The target was an Immunity protein 35 domain-containing protein from Actinomycetes.

Target sequence: MISKAEAEQVARAYIAEELSTVGEGLVVHDAATVERPYGWFFTITTARFVETGDPGAVLAGLGPVLVRRADGGLVEFDSMYTGEAAAEAYEAGL

Starting minibinder sequence: SKALKNFLTNIKNVLRQIPLGAVEGVATNAIGVLKHLRKKLSGDPSAVAILDEAIAVTKDLVKKLKATDDPAVKQAAREEFLEKFAGAIAKVS

In silico complex, binder last:
Amino acid sequence: MISKAEAEQVARAYIAEELSTVGEGLVVHDAATVERPYGWFFTITTARFVETGDPGAVLAGLGPVLVRRADGGLVEFDSMYTGEAAAEAYEAGL
Amino acid sequence: SKALKNFLTNIKNVLRQIPLGAVEGVATNAIGVLKHLRKKLSGDPSAVAILDEAIAVTKDLVKKLKATDDPAVKQAAREEFLEKFAGAIAKVS
Repeated sequence: MISKAEAEQVARAYIAEELSTVGEGLVVHDAATVERPYGWFFTITTARFVETGDPGAVLAGLGPVLVRRADGGLVEFDSMYTGEAAAEAYEAGL
Repeated sequence: SKALKNFLTNIKNVLRQIPLGAVEGVATNAIGVLKHLRKKLSGDPSAVAILDEAIAVTKDLVKKLKATDDPAVKQAAREEFLEKFAGAIAKVS
């Protein structure tokens, strides 16, 4: 079992380790986080977009990531999913 | 794959819909995302070929946008990009 804070660190490590080609300044968009009893669906975007709303800073082509509470396992979703839609799809496949 | 098609379609749709002044920034970010997808799918030669095409088309868009301040030329560059990027999407099986 992991905390939300530990789950956020898993998502930040994923950004640093797997998304290095996307560029710098990627963050978890806290306001878009979808929480479930079994984990958290994090949305990744640019810090510039979160801070300014600049449409030129929009990040297209990344889906949310689920970090599971039980084991810290990370599940990627394609970019057609919002966090809410990803949660619904994950639950339908349980 | 359906996931690859969904990723590419999302990028195209965002670049179609945003204000013209935002296109260069979003396209620049999209090149990074396309490279990430290429790395993930490096074991699939047909996906790599499609992603290399998508990257090249997107880089050409950014180059054309940097070369002009004329909105009509920028809009023509976006329309050409959308057509070529759709051609890459059509190759996803």

All structures and outcomes described here were predicted by computation, and none was measured.

## Variant 1: G32→I

G32→I, in the binder's second helix, made a far poorer predicted binder than the starting design, which remained the baseline. Glycine had only grazed target T21 and V22, and with isoleucine the complex could not be modelled reliably. Glycine has no side chain, so the helix may have lain too close to the target to admit a bulky one easily.

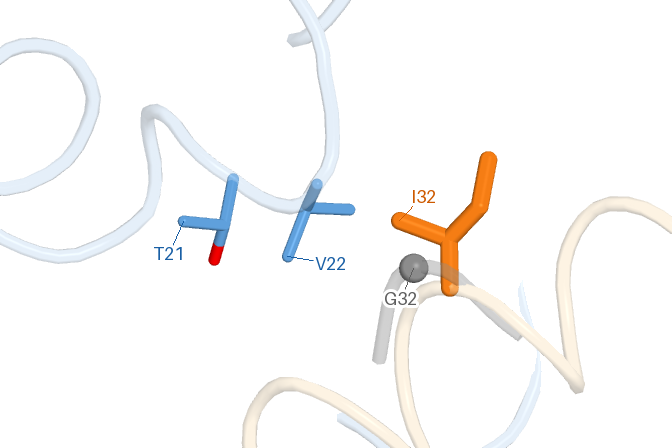
Binder G32→I beside target T21 and V22, with the old side chain gray, the new one orange and target residues blue. In every panel, a dashed line is a polar contact in that particular model; the discussion ignores those that don't recur across predictions.

## Variant 2: I18→V

Shortening a binder loop residue with I18→V outperformed the baseline in silico. Neither side chain touched the target consistently, so the effect was probably indirect. Binder P19 now rested against target P55, and binder N6 gained a backbone hydrogen bond with target S79, while binder V33 lost its contact with target V22 and binder H36 its backbone bond with target T21. V18 was carried forward in the new baseline.

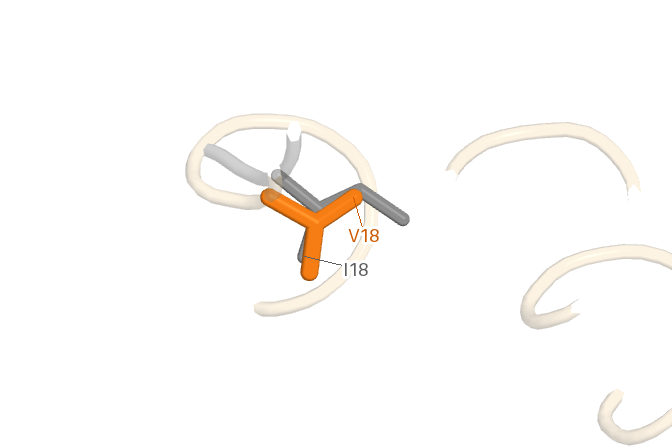
Binder I18→V, with no target residue near enough to be drawn.

## Variant 3: V57→L

V57→L, in the binder's third helix, left predicted binding about the same and was not kept. Neither residue made lasting contact with the target, which fits the lack of effect.

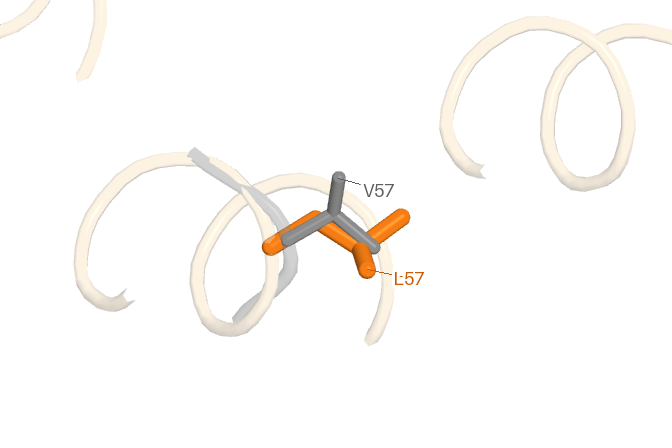
Binder V57→L, with no target residue within drawing range.

## Variant 4: N29→M

The helix 2 substitution N29→M underperformed by a wide margin in silico. Asparagine had hydrogen-bonded to the backbone of target A57 and V58, whereas the methionine variant found no dependable placement. Methionine lacks the amide that pairs with exposed backbone groups, so an anchor on this target loop was probably lost.

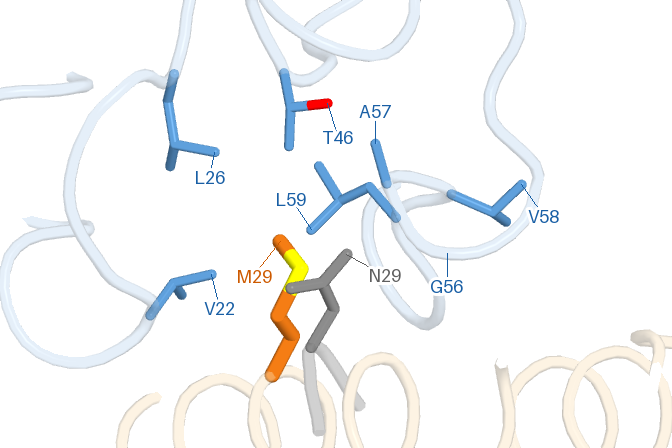
Binder N29→M among target residues including G56, A57, V58 and L59.

## Variant 5: H36→L

With H36→L, further along helix 2, the design was a poorer predicted binder. Histidine had hydrogen-bonded to the backbone of target E18 while lying against target L19 and V22. Leucine kept only the V22 contact, suggesting that the site suited a ring able to both pack and form hydrogen bonds.

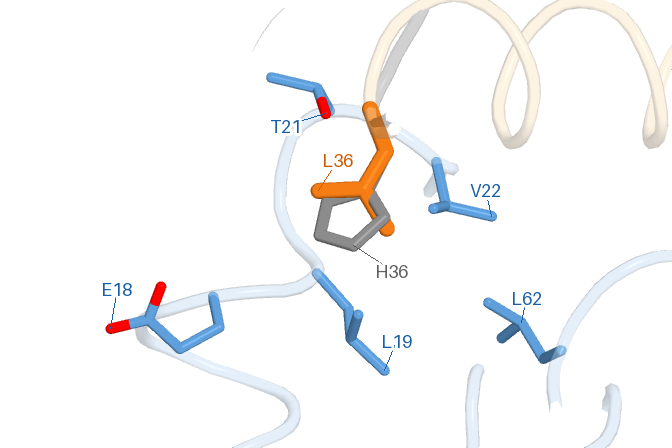
Binder H36→L with target E18, L19, T21, V22 and L62.

## Variant 6: I11→L

In helix 1, I11→L underperformed the baseline in silico. Isoleucine had covered target A60 and G61, but leucine reached only A60. Binder N6 also lost its hydrogen bond and packing with target D78 and its backbone bond with target S79. Leucine and isoleucine differ only in where they branch, so shape appeared to matter against these small target residues.

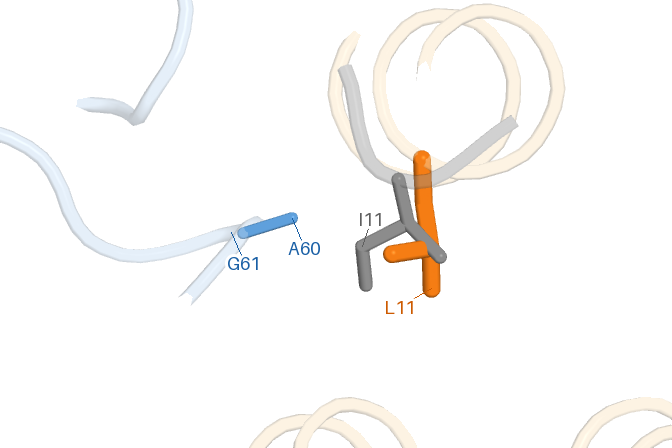
Binder I11→L next to target A60 and G61.

## Variant 7: I11→D

Placing a charge at the same position, I11→D, gave a much poorer predicted binder. Aspartate scarcely reached target A60 and no longer covered G61. Binder N6 lost its packing against target D78 and its backbone bond with S79, and binder N10 lost its hydrogen bond to target G61. Burying a carboxylate without a partner is costly, which may explain why aspartate fared worse than leucine.

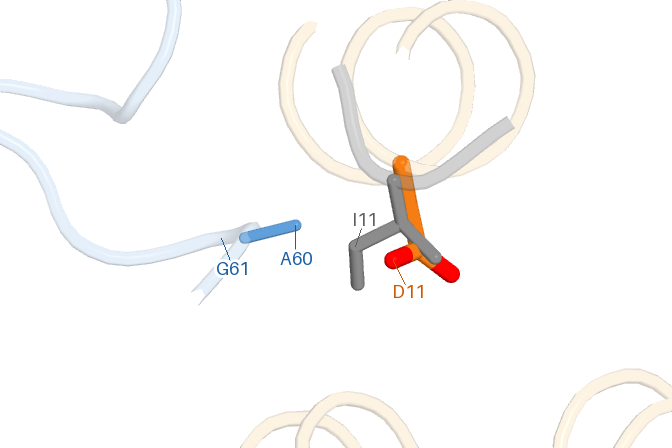
Binder I11→D next to target A60 and G61.

## Variant 8: N10→L

N10→L, also in helix 1, greatly underperformed in silico. Leucine kept asparagine's contact with target S79 and added M80, but could not reproduce the hydrogen bond to the target G61 backbone. Elsewhere, binder N29 gained contact with target L59, while binder N6 lost its interactions with target D78 and S79. The added packing apparently could not compensate for the missing hydrogen bonds.

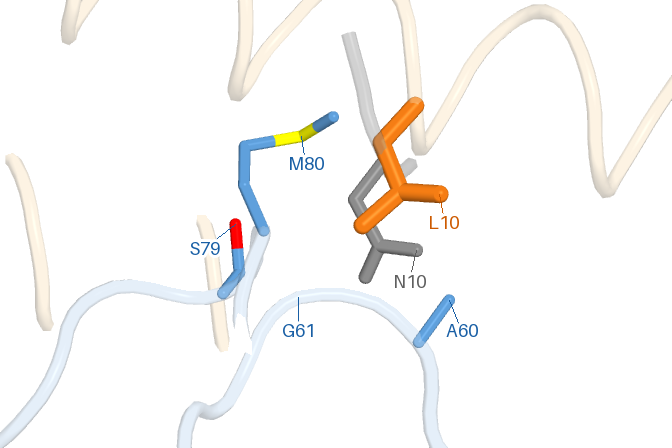
Binder N10→L with target A60, G61, S79 and M80.

## Variant 9: G32→L

G32→L, in helix 2, yielded a poorer predicted binder. Leucine settled against target V22, which glycine had only brushed. The setback was smaller than with isoleucine, perhaps because leucine branches further from the backbone and suits helices better, but both results pointed to limited room.

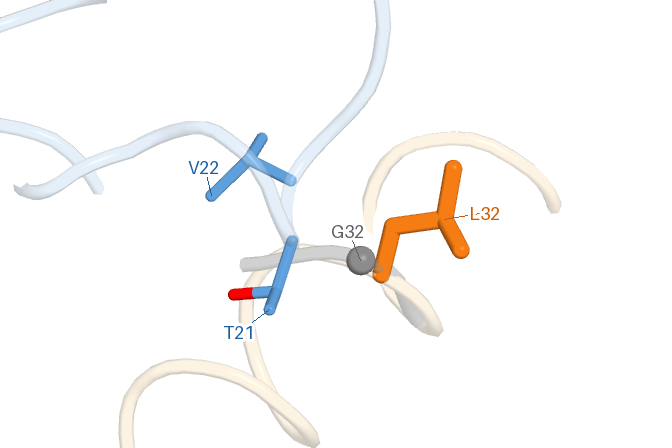
Binder G32→L beside target T21 and V22.

## Variant 10: A22→S

Adding a hydroxyl early in helix 2 with A22→S underperformed in silico. Serine preserved alanine's contact with target P55 and added a hydrogen bond to the target G56 backbone, so the contacts did not explain the result. Serine's weaker helix preference, or the cost of stripping water from it, may have contributed.

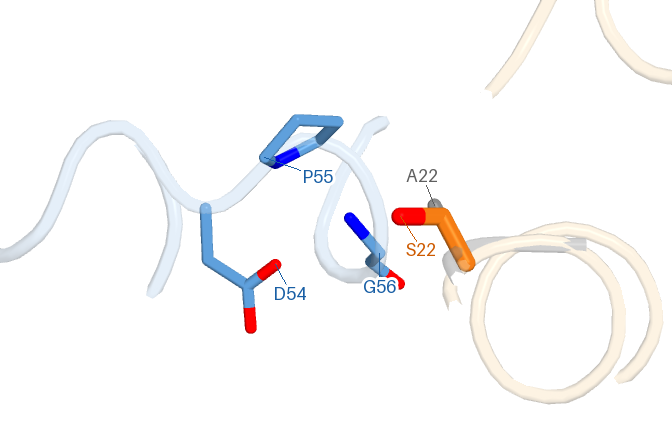
Binder A22→S near target D54, P55 and G56.

## Variant 11: V33→M

The helix 2 variant V33→M roughly matched the baseline in silico and was not retained. Valine had touched target L59, G61 and L62, and the longer methionine exchanged G61 for V22. Binder N6 and F7 both stopped packing against target D78, and N6 lost its backbone bond with target S79. This largely hydrophobic patch seemed to accept either side chain.

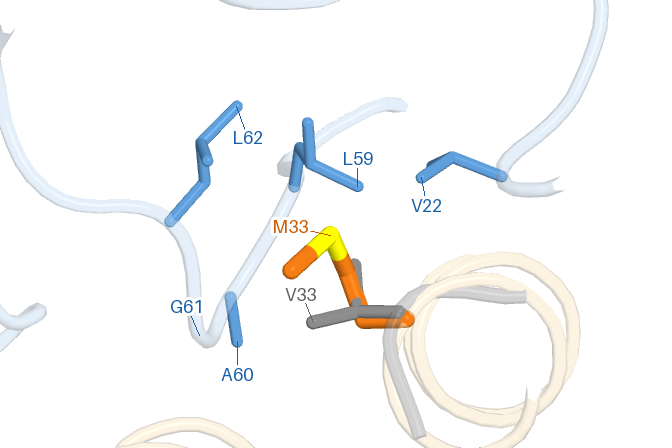
Binder V33→M with target V22, L59, A60, G61 and L62.

## Variant 12: V14→K

A poorer predicted binder resulted from V14→K in helix 1. Valine had rested on target A60, and lysine reached both A60 and V58. The wider contact brought a positive charge to a nonpolar surface without forming a salt bridge, which plausibly cost more than it gained.

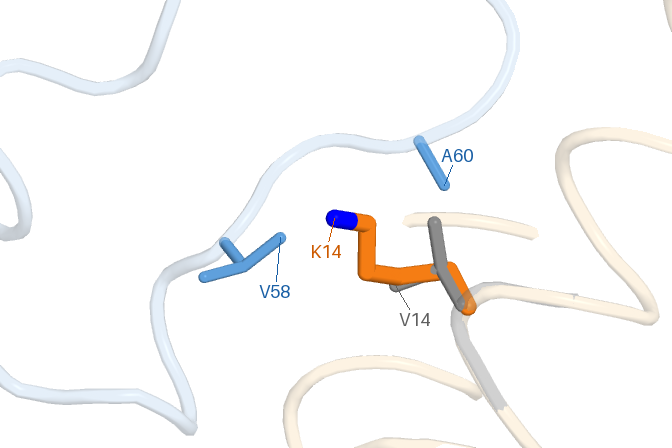
Binder V14→K beside target V58 and A60.

## Variant 13: N29→V

N29→V, in helix 2, underperformed heavily in silico. No trustworthy arrangement of the complex emerged, and valine's side chain could not have supplied asparagine's hydrogen bonds to the backbone of target A57 and V58. Since long and short nonpolar replacements fared alike, the missing amide was a likelier cause than size.

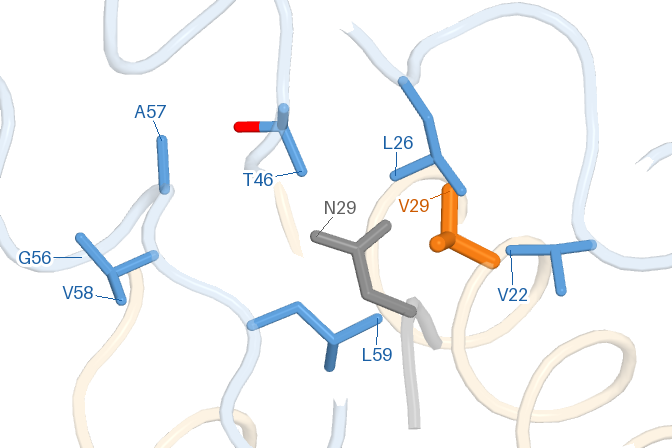
Binder N29→V among target residues including G56, A57, V58 and L59.

## Variant 14: K40→S

Late in helix 2, K40→S produced a far poorer predicted binder. Lysine had formed a salt bridge with target E76, and with serine the binder's placement became uncertain. Serine has neither lysine's reach nor its charge, so that pairing probably helped to position the helix.

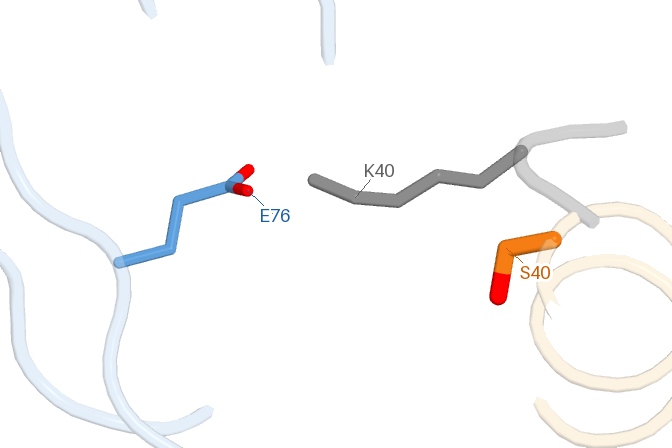
Binder K40→S with target E76.

## Variant 15: F7→H

F7→H, in helix 1, outperformed the baseline by a wide margin in silico. Phenylalanine had lain against target G61, D78 and S79. Histidine still packed against D78 and S79, and also hydrogen-bonded to the backbones of G61 and S79 and to the S79 side chain. Its ring nitrogens likely satisfied polar groups that phenylalanine could only cover, outweighing the loss of binder N6's backbone bond with target S79. H7 joined V18 in the baseline.

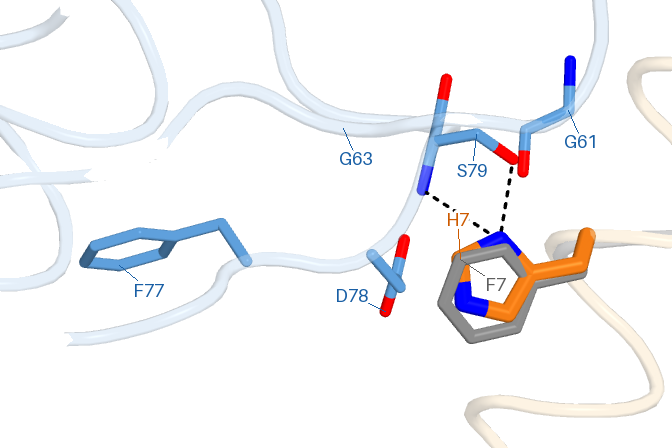
Binder F7→H with target G61, G63, F77, D78 and S79.

## Variant 16: K39→H

K39→H, in helix 2, performed on a par with the updated baseline in silico and was not adopted. Lysine had only skimmed target T21, and histidine made no persistent contact, suggesting a peripheral position.

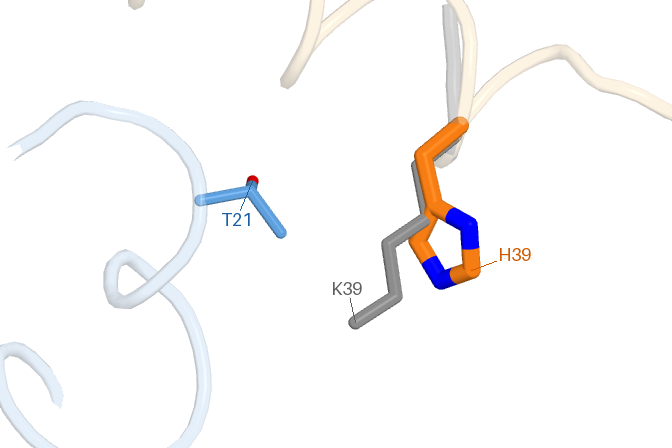
Binder K39→H near target T21.

## The final design

The best design combined I18→V and F7→H. It was a far better predicted binder than the start, with a confidently modelled interface.

Final sequence: SKALKNHLTNIKNVLRQVPLGAVEGVATNAIGVLKHLRKKLSGDPSAVAILDEAIAVTKDLVKKLKATDDPAVKQAAREEFLEKFAGAIAKVS

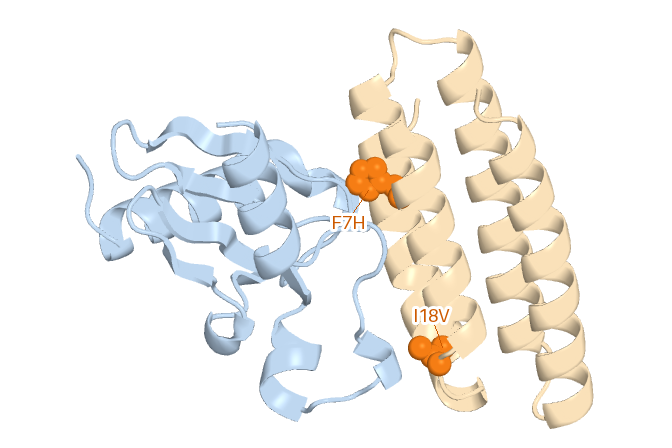
The whole final complex, with the target pale blue, the binder pale orange and the substituted side chains H7 and V18 as orange spheres.

## What the target favored

The predictions favored polar binder side chains facing the target's exposed backbone: histidine at 7 for target G61 and S79, asparagine at 10 for G61, asparagine at 29 for A57 and V58, and histidine at 36 for E18. Nonpolar residues did worse at each of these positions. Binder K40 supplied a long, positive partner for target E76. Binder N6 bonded to target D78 and binder V26 to the target G56 backbone, although neither was varied.

Between these anchors, the predictions favored compact nonpolar residues on the binder: isoleucine at 11 and valine at 14 over target A60, and alanine at 22 against target P55. Binder position 33 accepted valine or methionine, glycine did best at 32, and valine at 18 helped without steady target contact.

The changes to avoid were removing the binder's polar anchors, adding bulk at 32, placing charge at 11 or 14, and even modest swaps such as leucine at 11 or serine at 22. An extra contact alone did not ensure a better predicted binder.